Mutations in a nanobody designed against mouse Grtp1

The target was mouse growth hormone-regulated TBC protein 1 (Grtp1): MDPAERAQAARARVPRIDPYGFERPEDFDYAAYEEFFSTYLVILTKRAIKWSKLLKGNGGVRKSVTVKRYVRKGIPLEHRARVWMAVSGAQARMDQSPGYYHRLLEGESSSSLDEAIRTDLNRTFPDNVMFRKTADPCLQKTLYNVLLAYGLHNPDVGYCQCCAQKPGSSAGLRSSLTGMNFIAGYLILITKNEEESFWLLDALVGRILPDYYSPAMLGLKTDQEVLAELVRMKLPAVAALMDGHGVLWTLLVSRWFICLFVDILPVETVLRIWDCLFNEGSKIIFRVALTLIKQHQEFILEASSIPDICDKFKQITKGDFVTECHAFMQKIFSEPGSLSMTTITRLRKSCRAALQAQS

The starting binder was a nanobody (VHH): EVQLLESGGGLVQPGGSLRLSCAASGFTFSEYAMSWVRQAPGKGPEWVSARGLNGSYTSYADSVKGRFTISRDNSKNTLYLQMNSLRAEDTAVYYCARLEYTGRKPTFDYRGQGTLVTVSS

Residues were numbered sequentially along each chain, not by an antibody scheme. All structures and changes in binding came from computational prediction, and none was measured.

The site centred on a helical stretch of the target from Phe37 to Lys50. The binder's CDR3 loop covered target Phe37, Leu41, Leu44 and Thr45 with Leu99, Tyr101, Pro106 and Phe108, while CDR2 ran along target Ser38, Thr39, Val42 and Lys46. Framework Trp47 lay against target Thr45, Lys46 and Ile49. Binder Glu31 and Asp62 formed salt bridges with target Arg13 and Lys50, respectively. Each candidate was made from the running best, initially the starting design, and compared with it.

Carrying Leu53Ser, the binder was predicted to attach to the target about as firmly as before. In CDR2, leucine had rested against target Ser38, and serine formed a hydrogen bond to it instead. The two interactions may have been of similar value, and Leu53 was retained.

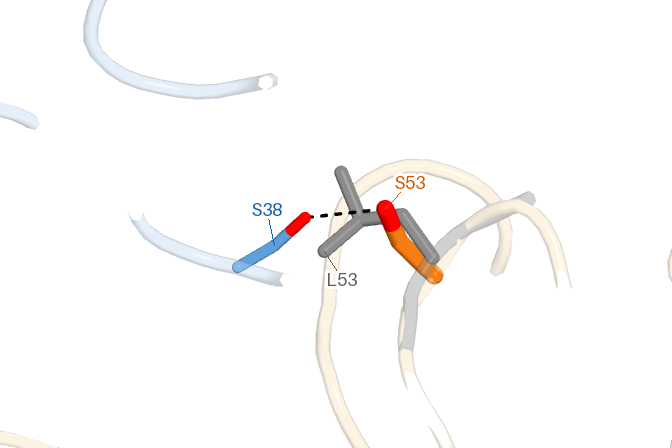
Leu53Ser beside target Ser38, with the old side chain in gray, the new one in orange and the target in blue. Dashes in these pictures mark polar contacts in a single prediction; the description keeps to bonds found in a majority of the models.

With Ala50Leu + Ser59Gln, the candidate was modelled as a far weaker binder than the running best. In CDR2, Ala50 had touched target Val42, while Ser59 had hydrogen-bonded to that residue's backbone and contacted target Lys46. The mutant could not be placed reliably on the target. Leucine may have crowded the helix, but neither mutation was tested alone, and both were dropped.

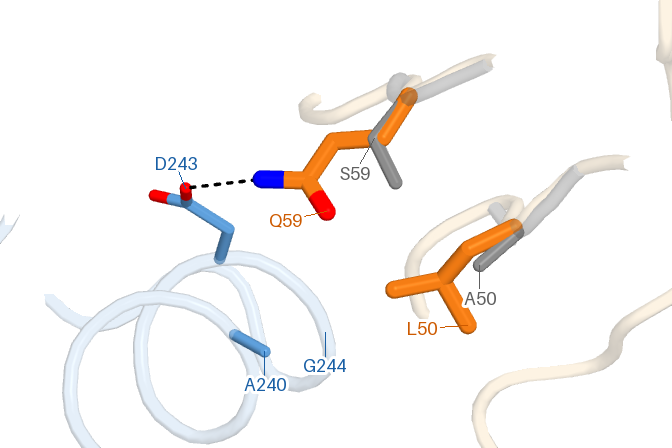
Ala50Leu + Ser59Gln, with the old binder overlaid on the new pose and target Ala240, Asp243 and Gly244 drawn.

Tyr57Leu + Pro106His amounted to a large downgrade in predicted binding. Tyr57 in CDR2 had contacted target Thr39, and Pro106 in CDR3 had nestled against target Leu41, Leu44 and Thr45. No dependable binding geometry emerged. A larger, polar histidine plausibly suited that mostly hydrophobic patch poorly, although losing the tyrosine could also have contributed. The pair was discarded.

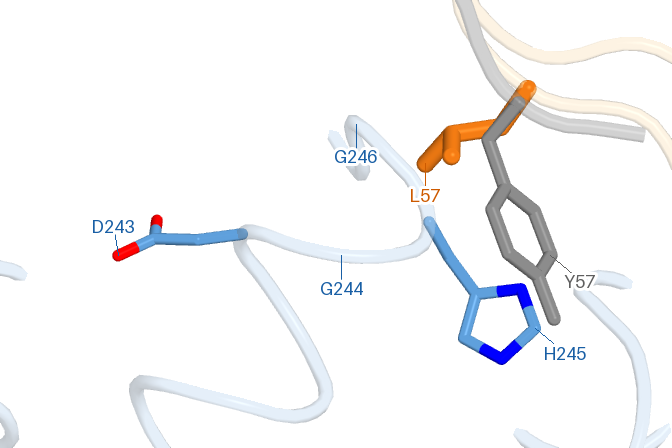
Tyr57Leu, with the old binder overlaid on the new pose and target Asp243, Gly244, His245 and Gly246 drawn.

With Ser59Asp + Glu100Gln present, the binder's computed hold on the target tightened, and this candidate became the running best. Binder position 59 exchanged its hydrogen bond to the backbone of target Val42 for a salt bridge with target Lys46. Position 100 in CDR3 only grazed target Leu41 before and after. The new charge pair offered the likelier explanation, but the two contributions were not separated.

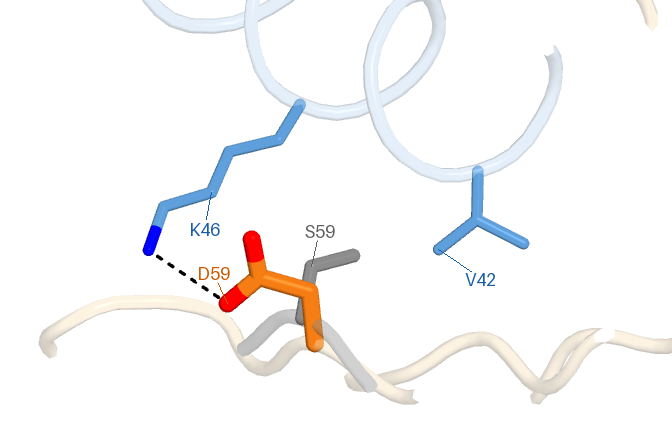
Ser59Asp with target Val42 and Lys46.

Carrying Gly103Met, the binder was essentially unchanged in predicted binding relative to the running best. This CDR3 glycine had been at the edge of contact with target Pro19 and Leu77, and methionine found no consistent partner. Binder Pro106 gained contact with target Ala48 without evident benefit, and glycine stayed.

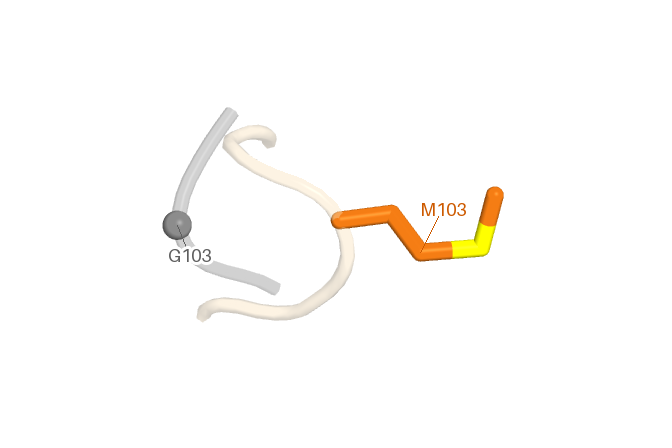
Gly103Met, with the old binder overlaid on the new pose and no target residue near enough to draw.

The Arg51Val candidate was expected to attach about as firmly as the running best. Both side chains at this CDR2 position only brushed target Val42. Elsewhere, gains and losses may have cancelled: binder Arg104 reached target Glu78, binder Pro106 traded target Leu41 for Ala48, and binder Leu99 lost target Val42. The mutation was not kept.

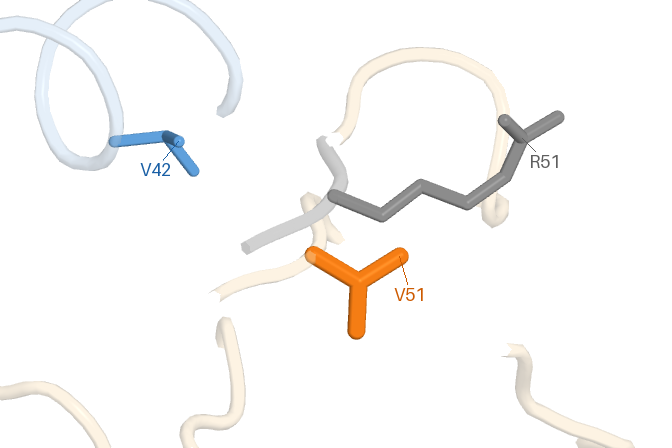
Arg51Val with target Val42.

Asp59Ser + Gln100Ala gave a far weaker predicted binder, with no trustworthy placement on the target. The pair removed the carboxylate that had engaged target Lys46 and shortened a side chain that scarcely reached target Leu41. Losing the salt bridge probably mattered, though alanine might also have altered the shape of CDR3. The running best stood.

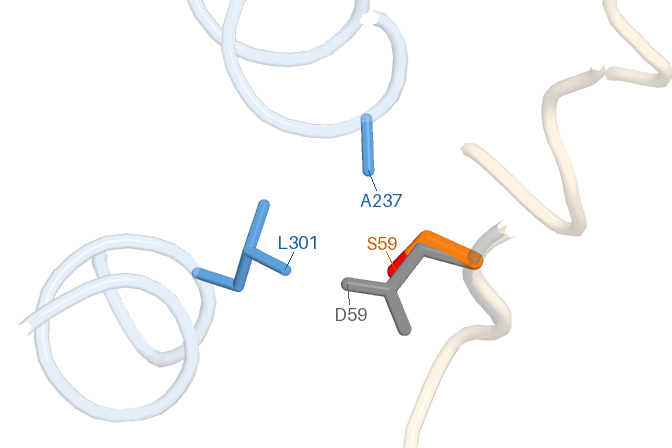
Asp59Ser, with the old binder overlaid on the new pose and target Ala237 and Leu301 drawn.

Asp59Ser + Lys105Val was a large downgrade in modelled binding and was rejected. Besides giving up the salt bridge to target Lys46, it replaced a CDR3 lysine that had lain against target Glu78. The resulting pose was too uncertain to interpret. Reduced charge complementarity was a reasonable inference, but it could not be assigned to either mutation alone.

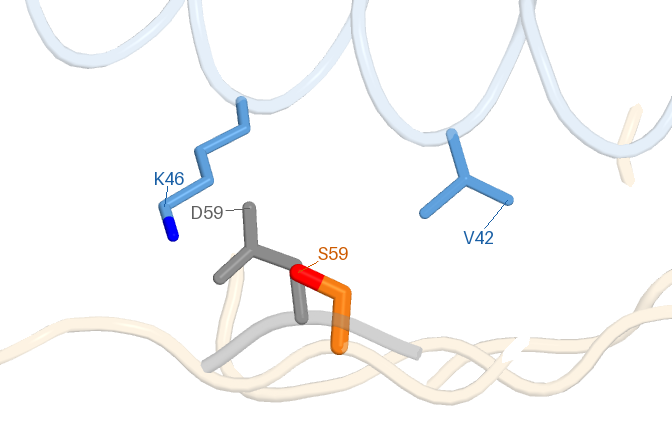
Asp59Ser with target Val42 and Lys46.

Once Arg51Ile was present, the binder's predicted hold tightened slightly, and the mutation was carried forward. Isoleucine, like arginine, made only marginal contact with target Val42, so the contacts did not explain the gain. Because valine had been neutral here, removal of the positive charge was not a sufficient explanation either.

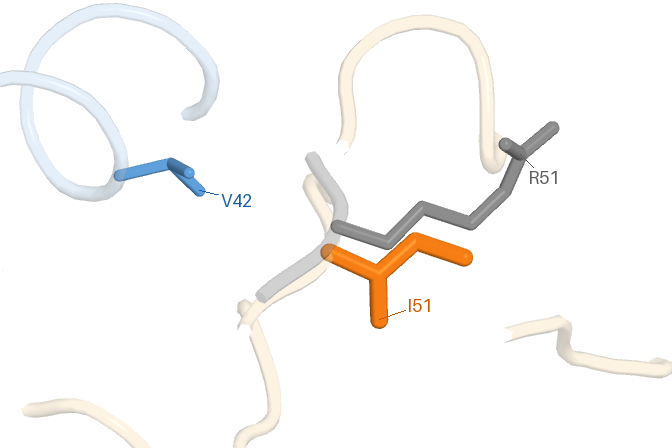
Arg51Ile with target Val42.

Carrying Gly52Phe, the binder was severely impaired in computed binding relative to the running best. This CDR2 glycine had scarcely reached target Ser38 and Val42. Phenylalanine pressed against target Ser38 and Thr39, but binder Glu31, Tyr57 and Tyr101 lost their packing against target Arg13, Thr39 and Leu44, respectively. The bulky ring appeared to disturb the wider interface and was not kept.

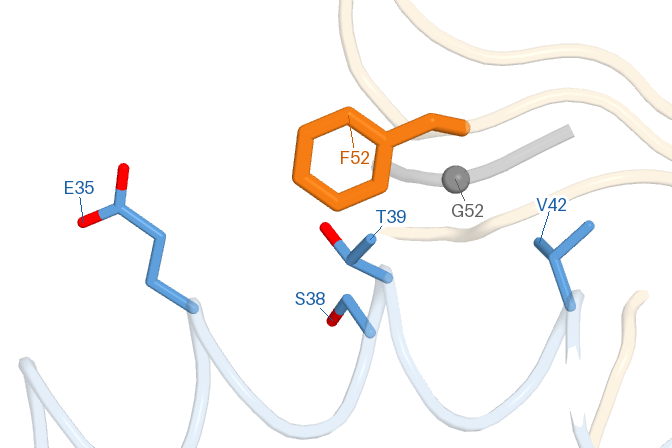
Gly52Phe with target Glu35, Ser38, Thr39 and Val42.

With Tyr57Ile, the binder was predicted to attach with roughly equal firmness. Tyrosine by now lay across target Thr39, Val42 and Ile43, and isoleucine covered the same residues, suggesting that nonpolar contact mattered more than the ring or its hydroxyl. Binder Pro106 also reached target Ala48, but the running best was unchanged.

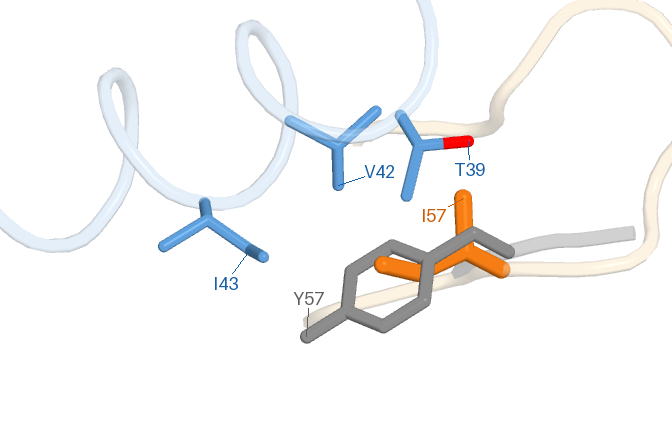
Tyr57Ile with target Thr39, Val42 and Ile43.

Gly52Asn produced a stronger predicted binder, which became the running best. Where glycine had offered almost no contact, asparagine settled against target Ser38 and hydrogen-bonded to target Thr39. Neighbouring binder Leu53 gained contact with target Glu34 and a backbone hydrogen bond to target Ser38, while binder Arg104 reached target Leu77. Unlike phenylalanine, a compact amide apparently fitted the space and complemented the hydroxyl groups on this part of the helix.

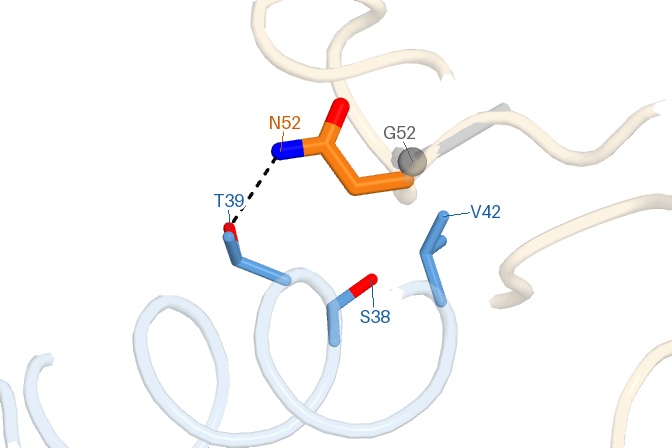
Gly52Asn with target Ser38, Thr39 and Val42.

Tyr57Met + Arg104Ile was about neutral for predicted binding and was not adopted. Methionine preserved the contacts with target Thr39, Val42 and Ile43. In CDR3, Arg104 had touched target Leu77 and hydrogen-bonded to the backbone of target Ile190, but had also sat near the like charge of target Lys192. Isoleucine contacted target Glu78 instead, so relief of repulsion may have offset the lost bond. Binder Asn52 added packing against target Thr39, while binder Leu53 and Leu99 lost target Glu34 and Val42, respectively.

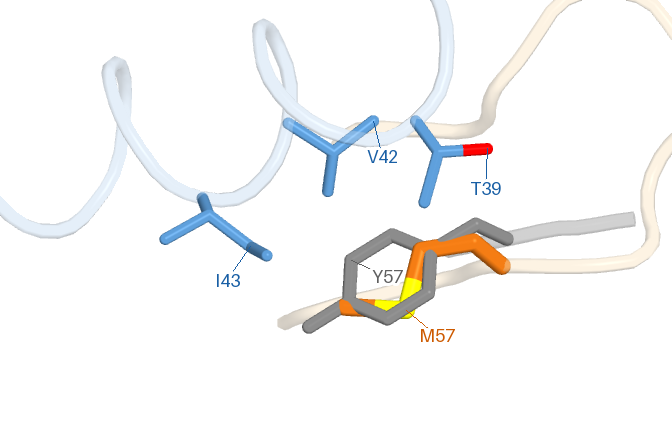
Tyr57Met with target Thr39, Val42 and Ile43.

With Asp59Gln present, the binder's modelled hold stayed about the same, and aspartate was retained. Glutamine replaced the salt bridge to target Lys46 with a hydrogen bond and also touched target Val42. Binder Leu53, Tyr101 and Arg104 lost contact with target Glu34, Leu44 and Leu77, respectively. A negative charge at position 59 thus seemed dispensable in this background. The result also pointed toward leucine as the problem in Ala50Leu + Ser59Gln, although the surrounding sequence differed.

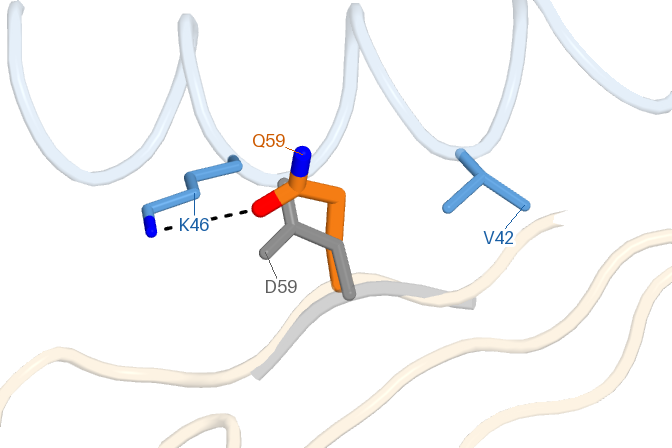
Asp59Gln with target Val42 and Lys46.

The best design overall carried Arg51Ile + Gly52Asn + Ser59Asp + Glu100Gln. It was predicted to bind far better than the starting design, and its interface was modelled with confidence.

Its sequence was: EVQLLESGGGLVQPGGSLRLSCAASGFTFSEYAMSWVRQAPGKGPEWVSAINLNGSYTDYADSVKGRFTISRDNSKNTLYLQMNSLRAEDTAVYYCARLQYTGRKPTFDYRGQGTLVTVSS

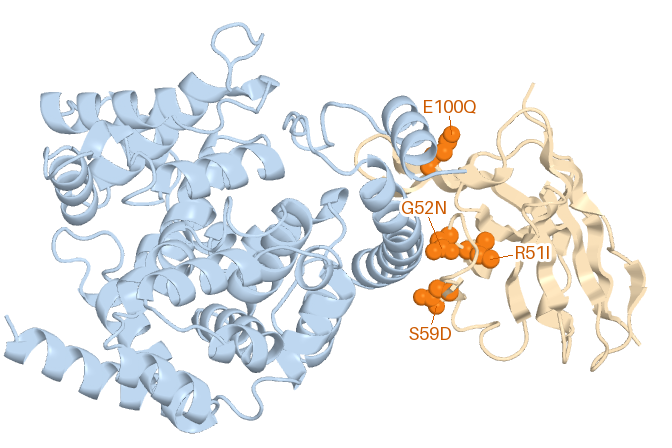
The whole final complex, with the target in pale blue, the binder in pale orange and the side chains that differ from the start as orange spheres.

Overall, the predictions favored a binder that covered the helix's nonpolar face and supplied partners for its polar residues. Binder Trp47, Ala50, Leu99, Tyr101, Pro106 and Phe108 provided the cover from target Phe37 to Ile49, although none was varied alone. Binder position 52 favored asparagine beside target Ser38 and Thr39, and position 59 favored a partner for target Lys46, either aspartate or glutamine. Acidic binder residues 31 and 62 added salt bridges to target Arg13, Lys46 and Lys50. Elsewhere on the binder, position 57 accepted tyrosine, isoleucine or methionine, position 53 accepted leucine or serine, and position 51 slightly preferred isoleucine. The predictions disfavored a bulky ring at binder position 52. On the less certain evidence of paired mutations, they also argued against enlarging Ala50, placing histidine at 106 or returning to serine at 59.